User: The target is YdeS, an uncharacterized fimbrial-like protein from Escherichia coli.

Target sequence: ADSVIKISGRVLDYGCTVSSDSLNFTVDLQKNSARQFPTTGSTSPAVPFQITLSECSKGTTGVRVAFNGIEDAENNTLLKLDEGSNTASGLGIEILDANMRPVKLNDLHAGMQWIPLVPEQNNILPYSARLKSTQKSVNPGLVRASATFTLEFQ

Starting nanobody, numbered sequentially along the chain: AVQLQASGGGFVQPGGSLRLSCAASGFTDNVFMIGWFRQAPGKEREFVSAIFWFIGLAYYADSVKGRFTISRDNSKNTVYLQMNSLRAEDTATYYCAASANVAVNTEKGYDYWGQGTQVTVSS

The predicted pose of the binder on its target:
Amino acid sequence: ADSVIKISGRVLDYGCTVSSDSLNFTVDLQKNSARQFPTTGSTSPAVPFQITLSECSKGTTGVRVAFNGIEDAENNTLLKLDEGSNTASGLGIEILDANMRPVKLNDLHAGMQWIPLVPEQNNILPYSARLKSTQKSVNPGLVRASATFTLEFQ
Amino acid sequence: AVQLQASGGGFVQPGGSLRLSCAASGFTDNVFMIGWFRQAPGKEREFVSAIFWFIGLAYYADSVKGRFTISRDNSKNTVYLQMNSLRAEDTATYYCAASANVAVNTEKGYDYWGQGTQVTVSS
Repeated sequence: ADSVIKISGRVLDYGCTVSSDSLNFTVDLQKNSARQFPTTGSTSPAVPFQITLSECSKGTTGVRVAFNGIEDAENNTLLKLDEGSNTASGLGIEILDANMRPVKLNDLHAGMQWIPLVPEQNNILPYSARLKSTQKSVNPGLVRASATFTLEFQ
Repeated sequence: AVQLQASGGGFVQPGGSLRLSCAASGFTDNVFMIGWFRQAPGKEREFVSAIFWFIGLAYYADSVKGRFTISRDNSKNTVYLQMNSLRAEDTATYYCAASANVAVNTEKGYDYWGQGTQVTVSS
């Protein structure tokens, strides 16, 4: 795939088990052309992904997720693309929550709502990712970035 | 309050198709998920399908994968369940439900329930 984000997870506390296929995975952002980005702030279609939680303990009622990664220099809400000779320029990767709202990177506390869980059941945390331009025009190329997530349980 | 109205049930021969509708009203920003459950006489209610309203991720019980398709029409605040290749074991009352949490395939994850619509598959 020409455009991907690699996502890795860390379980820092007990509450729920993160399913093995959610601990380290790749989201294919599909092929996108420079024509999709005619102005700064233009976006590609969002591609959904999920973090699956299983075996949530009886007392666990909520979760919140922090995404961490290297921020784009021109727009700190976006993941910076990995450097390389064939890498696209003028864009970064935006992570969106279940309501299609941008998720702030590198922020464990401020502004996050607790996501309610059902104890002892599988719970699915839906997200999506998309390209977003940081310049008036973009140069096409490979789009690769990485993010980690950490979970806090209530 | 969220209100849900399921419709579209009926009698159909095996191999036939039906489309169920779940019209929703009273949605707030915190309703993430619409699901379909079914209950046959004498059995417990079981998960059929669900969709995350805004993102569009869809999930299916193994027994209906490849035969049923869930979709949404945000302009009409309606979720559809297209049921193809129907079998006698699909006979049940079908309920739609909505939730602000993320437990997709359990009735415990759904806070709001509509009245059911009867689907009968018989020759």

Reply: Every structure and binding outcome discussed here is a computational prediction, not a measurement.

User: The first mutant combines D29Q in CDR1 with V104W in CDR3. D29 makes a backbone hydrogen bond to target N99, and V104 rests against target I124. What happens?

Reply: Predicted binding is sharply reduced, so the starting design remains the current lead. The mutant cannot be placed reliably on the target. Tryptophan may be too large for the space beside I124, but the effects of the two edits cannot be separated.

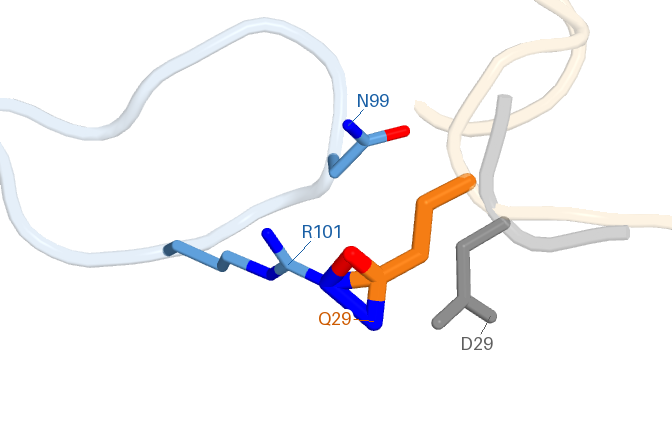
Binder edit D29Q, with the old side chain in gray, the new one in orange, and target N99 and R101 in blue. In every panel, a dashed line is a polar contact in that particular model; the text follows the consensus of the predictions, so the two can differ.

User: In CDR3, N101 lies against target P116. What does N101Y do?

Reply: It reduces predicted binding and is not kept. The tyrosine meets target L117 and V118 instead of P116, while binder L57 picks up target Q50. The ring may be too big to settle where asparagine sits.

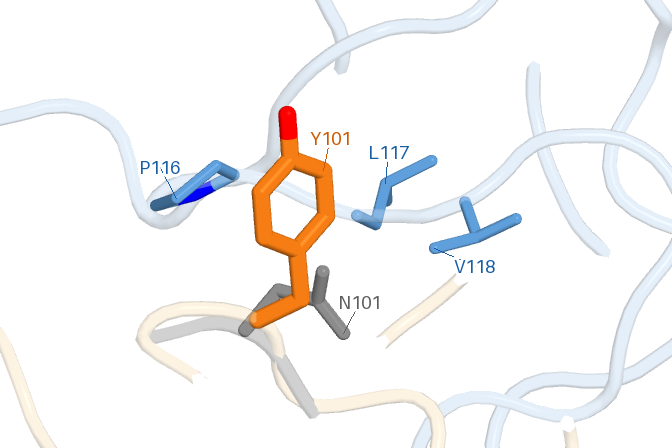
Binder edit N101Y with target P116, L117 and V118.

User: Next door, V102 touches target I115, N123 and I124, and its backbone hydrogen-bonds to that of I124. How does V102S fare?

Reply: Predicted binding is reduced, and valine stays. Serine keeps the backbone pairing and adds a hydrogen bond to the I124 backbone, but loses I115. Binder F54 and L57 also let go of target N99 and P48, respectively. The extra polar bond apparently cannot replace valine's nonpolar packing.

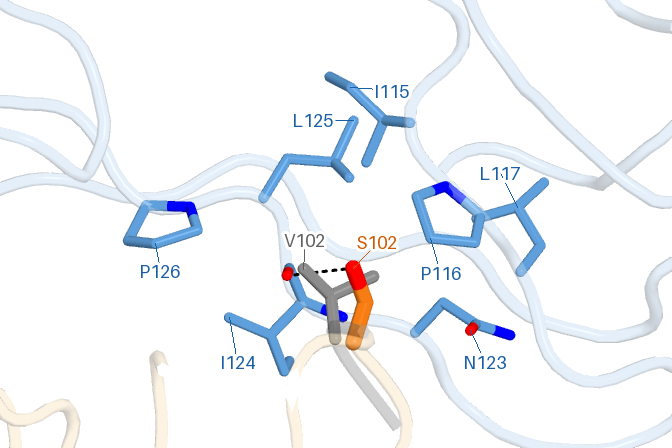
Binder edit V102S among target residues including I115, N123 and I124.

User: What about F52I in CDR2, where the phenylalanine sits against target I124 and P126?

Reply: Predicted binding is greatly reduced, and the edit is dropped. No dependable bound arrangement emerges. Isoleucine is also hydrophobic, so the reach and flat face of the ring are probably what suit this nonpolar patch.

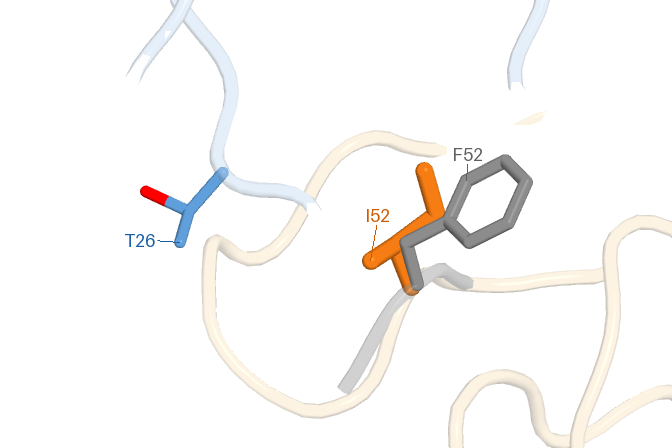
Binder edit F52I, with the old binder laid onto the new pose and target T26 drawn.

User: Suppose D29P is paired with F54Y in CDR2. Both original residues meet target N99, D29 through a backbone hydrogen bond and F54 through packing.

Reply: Predicted binding is essentially unchanged, and the current lead stands. Both new residues preserve those contacts, although binder Y59 slips off target I124. A bond made through the backbone plausibly survives a change of side chain, and tyrosine still offers N99 an aromatic ring.

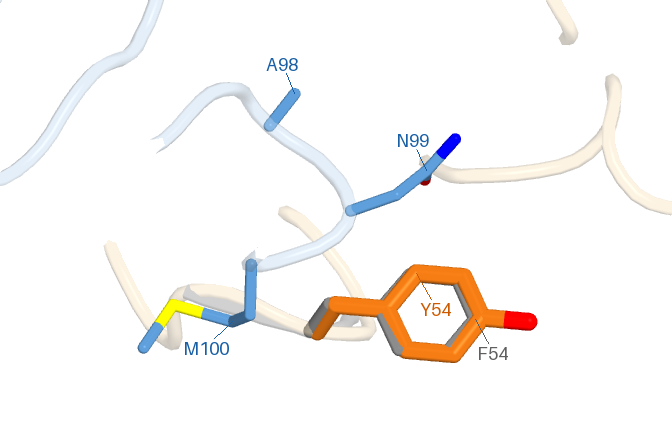
Binder edit F54Y beside target A98, N99 and M100.

User: I55, also in CDR2, touches target P48, M100, P126 and Y127. What follows from I55F?

Reply: A large reduction in predicted binding, so isoleucine is retained. The modelled complex is too uncertain to show new contacts. With target residues gathered around this position, there is probably room for a branched aliphatic side chain but not for a wide, rigid ring.

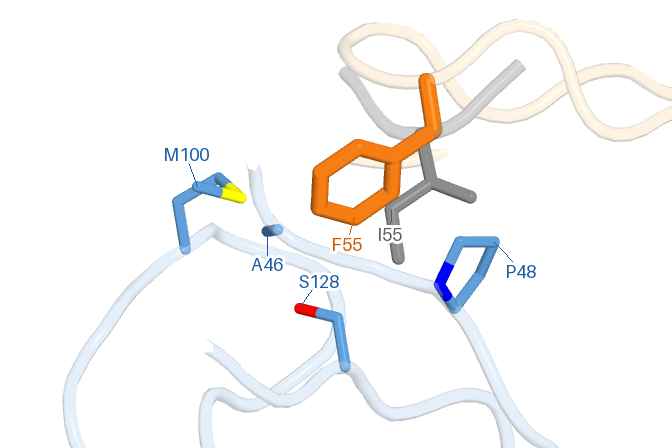
Binder edit I55F, with the old binder laid onto the new pose near target A46, P48, M100 and S128.

User: Back at N101, which contacts target P116, how does N101L compare?

Reply: Predicted binding is strongly reduced, and leucine is not adopted. The nanobody has no trustworthy placement. Leucine is close to asparagine in shape, so its somewhat bulkier, wholly nonpolar tip may fit poorly or disturb the loop.

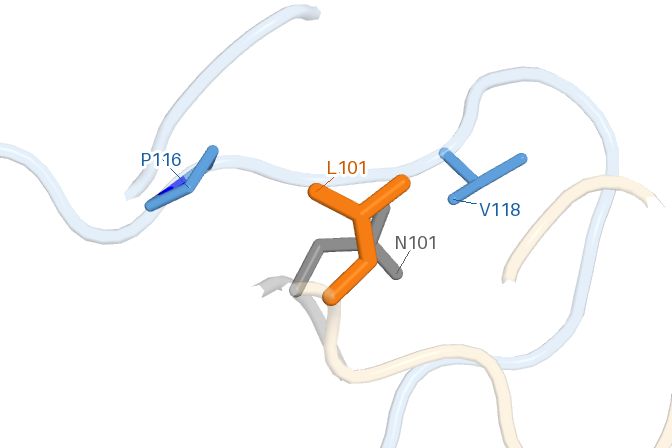
Binder edit N101L with target P116 and V118.

User: Y59 in CDR2 hydrogen-bonds to target Q50 and leans on both Q50 and I124. What is the effect of Y59V?

Reply: It leaves predicted binding about the same, so the current lead keeps tyrosine. Valine holds on to I124 but loses Q50, which binder L57 now touches. Binder F32 gains target P126, F54 loses target N99, and V102 trades target I115 and N123 for P116. The hydrogen bond to Q50 seems dispensable, perhaps because the surrounding contacts readjust.

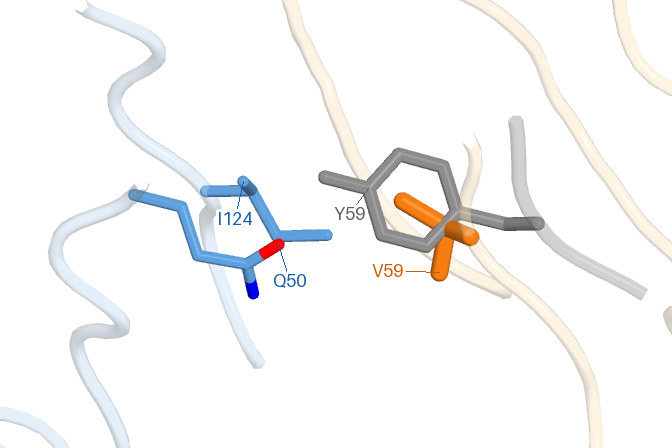
Binder edit Y59V with target Q50 and I124.

User: And N101I together with V102H? N101 touches target P116, while V102 meets target I115, N123 and I124 and pairs with the I124 backbone.

Reply: This mutant has greatly reduced predicted binding, and neither edit is carried forward. Its position on the target is unresolved. Enlarging adjacent residues could push CDR3 away from the target strand, though either edit alone might be responsible.

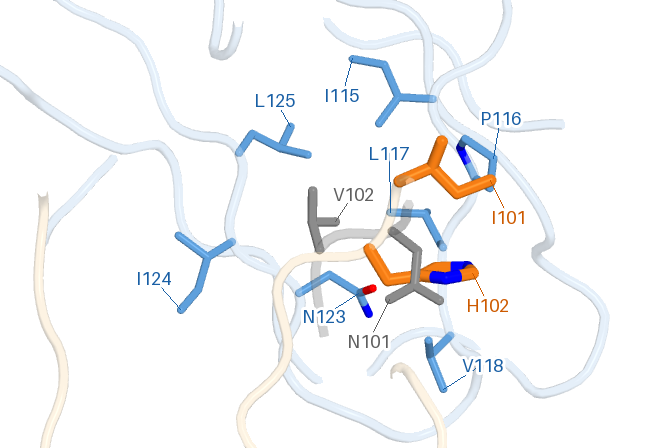
Binder edits N101I and V102H with target residues including I115, P116, N123 and I124.

User: What if N101, against target P116, is changed by N101P?

Reply: Predicted binding is reduced, leaving the current lead in place. Proline still touches P116. Binder A103 gains packing and a backbone hydrogen bond with target I124, and V104 reaches target V118. However, binder I55 loses target P126 and Y127, and Y59 stops packing against target Q50. Proline's constrained backbone may shift CDR3 at the expense of CDR2.

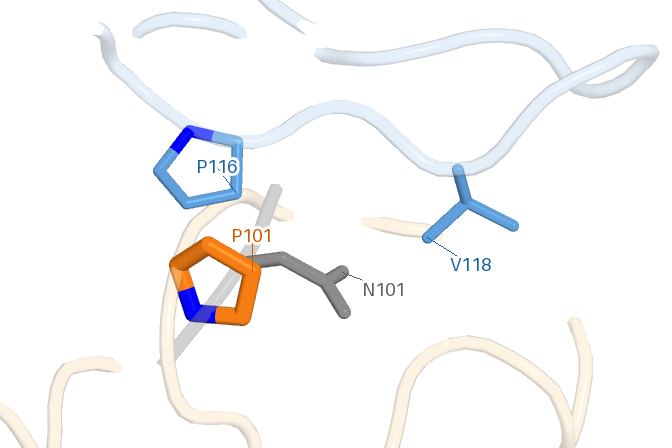
Binder edit N101P with target P116 and V118.

User: Another mutant joins F32Y in CDR1 with N101T. F32 contacts target A98, and N101 contacts target P116. How does it do?

Reply: Predicted binding is greatly improved, and this mutant becomes the current lead. Y32 keeps A98 and extends to target I115 and P116, while T101 keeps P116 and adds target V118. Binder V102 gains a backbone-to-backbone hydrogen bond with P116, and A103 gains a backbone hydrogen bond to target N123.

Threonine's small size and polar hydroxyl may let CDR3 seat closely, a combination that tyrosine, leucine, isoleucine and proline do not offer at 101. Since the edits arrive together, neither can take sole credit.

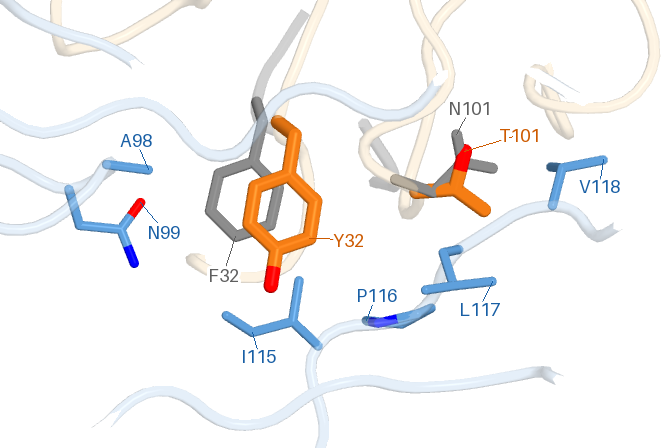
Binder edits F32Y and N101T with target residues including A98, I115, P116 and V118.

User: In this lead, Y59 packs and hydrogen-bonds with target Q50, and K108 in CDR3 only grazes target V118 and Q121. What do Y59R and K108I do together?

Reply: They reduce predicted binding by a wide margin, and both are discarded. R59 still hydrogen-bonds to Q50 but lies against target I124, and I108 settles on V118. Binder L57 leaves target P48 and P126 for Q50. That shift, or a charge beside nonpolar I124, may be costly, but the contacts do not clearly explain so large a drop.

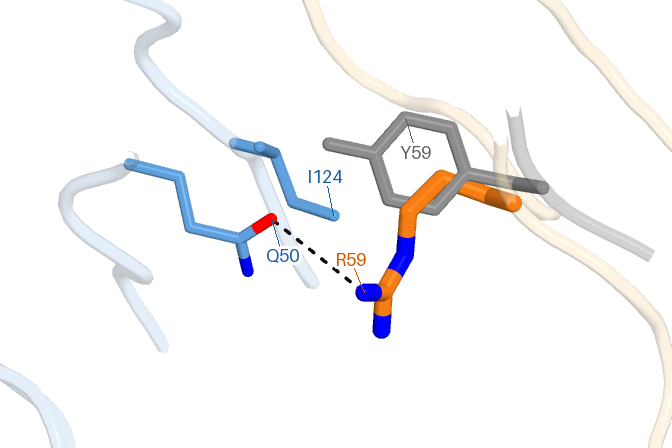
Binder edit Y59R with target Q50 and I124.

User: F54 rests on target N99. What about F54M?

Reply: There is no real change in predicted binding, so phenylalanine stays. Methionine makes the same contact with N99. Together with the earlier tyrosine, this suggests that several sizeable side chains can serve here, aromatic or not.

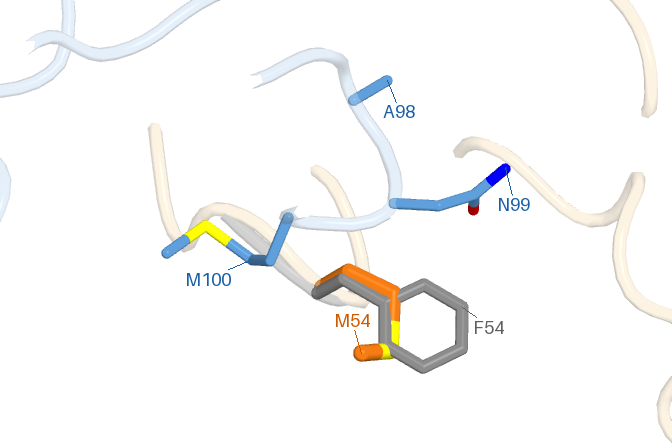
Binder edit F54M beside target A98, N99 and M100.

User: A100 in CDR3 has only marginal contact with target P116. What comes of A100L?

Reply: Predicted binding is improved, and A100L joins the current lead. Leucine also just brushes P116, so target contacts do not account for the gain. It might support the conformation of the loop from within the nanobody.

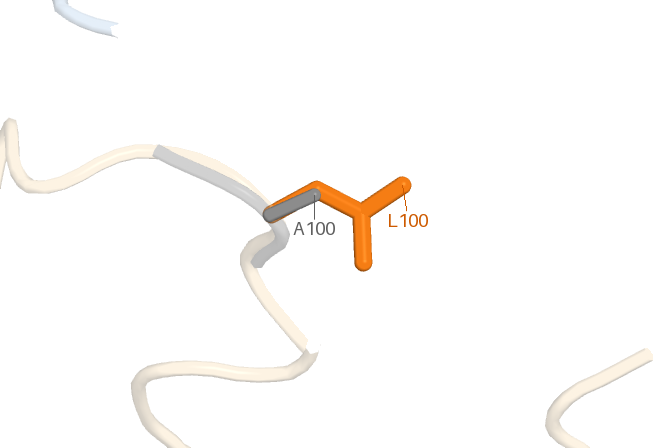
Binder edit A100L, with no target residue close enough to be drawn.

User: M33 in CDR1 makes no consistent contact with the target. How does M33L turn out?

Reply: It improves predicted binding and is carried into the current lead. L33 has no stable target contact either, but binder T101 now touches target L117. The effect is probably indirect, perhaps through internal packing that helps position CDR3.

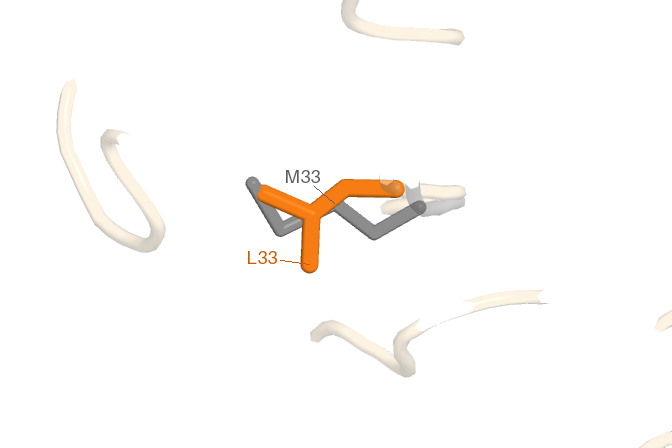
Binder edit M33L, with no target residue near enough to appear.

User: Y32 now lies against target A98 and I115. What happens with Y32K?

Reply: Predicted binding is reduced, so tyrosine is kept. Lysine only skims target I115 and P116, and binder T101 loses target L117. A flexible, charged chain probably covers this nonpolar patch less well than a ring.

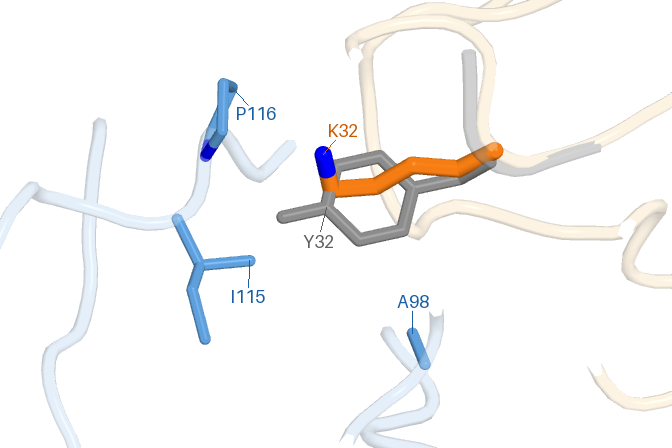
Binder edit Y32K with target A98, I115 and P116.

User: Which design is best overall?

Reply: The one carrying F32Y, M33L, A100L and N101T. Its predicted binding is greatly improved over the start, and its interface is modelled with confidence.

Final sequence: AVQLQASGGGFVQPGGSLRLSCAASGFTDNVYLIGWFRQAPGKEREFVSAIFWFIGLAYYADSVKGRFTISRDNSKNTVYLQMNSLRAEDTATYYCAASLTVAVNTEKGYDYWGQGTQVTVSS

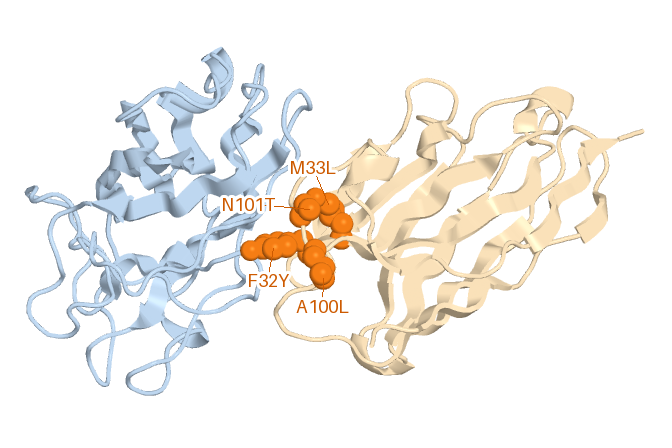
The whole final complex, with the target in pale blue, the binder in pale orange, and side chains that differ from the start as orange spheres.

User: What does this target want from a binder?

Reply: The predictions favor a compact stretch of CDR3 lying along target I115 to V118 and the strand at N123 and I124, held by backbone hydrogen bonds and nonpolar packing. In the best design, that means a small, polar threonine at binder position 101 and valine at 102, with tyrosine at 32 covering target A98 and I115. In CDR2, they favor an aromatic ring at 52 against target I124 and P126, and isoleucine at 55 against target M100 and P126 to S128.

Binder position 54 is more permissive, and 59 tolerates valine. Leucines at binder positions 33 and 100 help predicted binding despite little direct contact, so residues just outside the interface deserve attention too.

The predictions disfavor tyrosine, leucine or proline at 101, serine at 102, lysine at 32, trading the ring at 52 for isoleucine, and putting phenylalanine at 55. They also argue against D29Q with V104W, N101I with V102H, and Y59R with K108I, though only as pairs.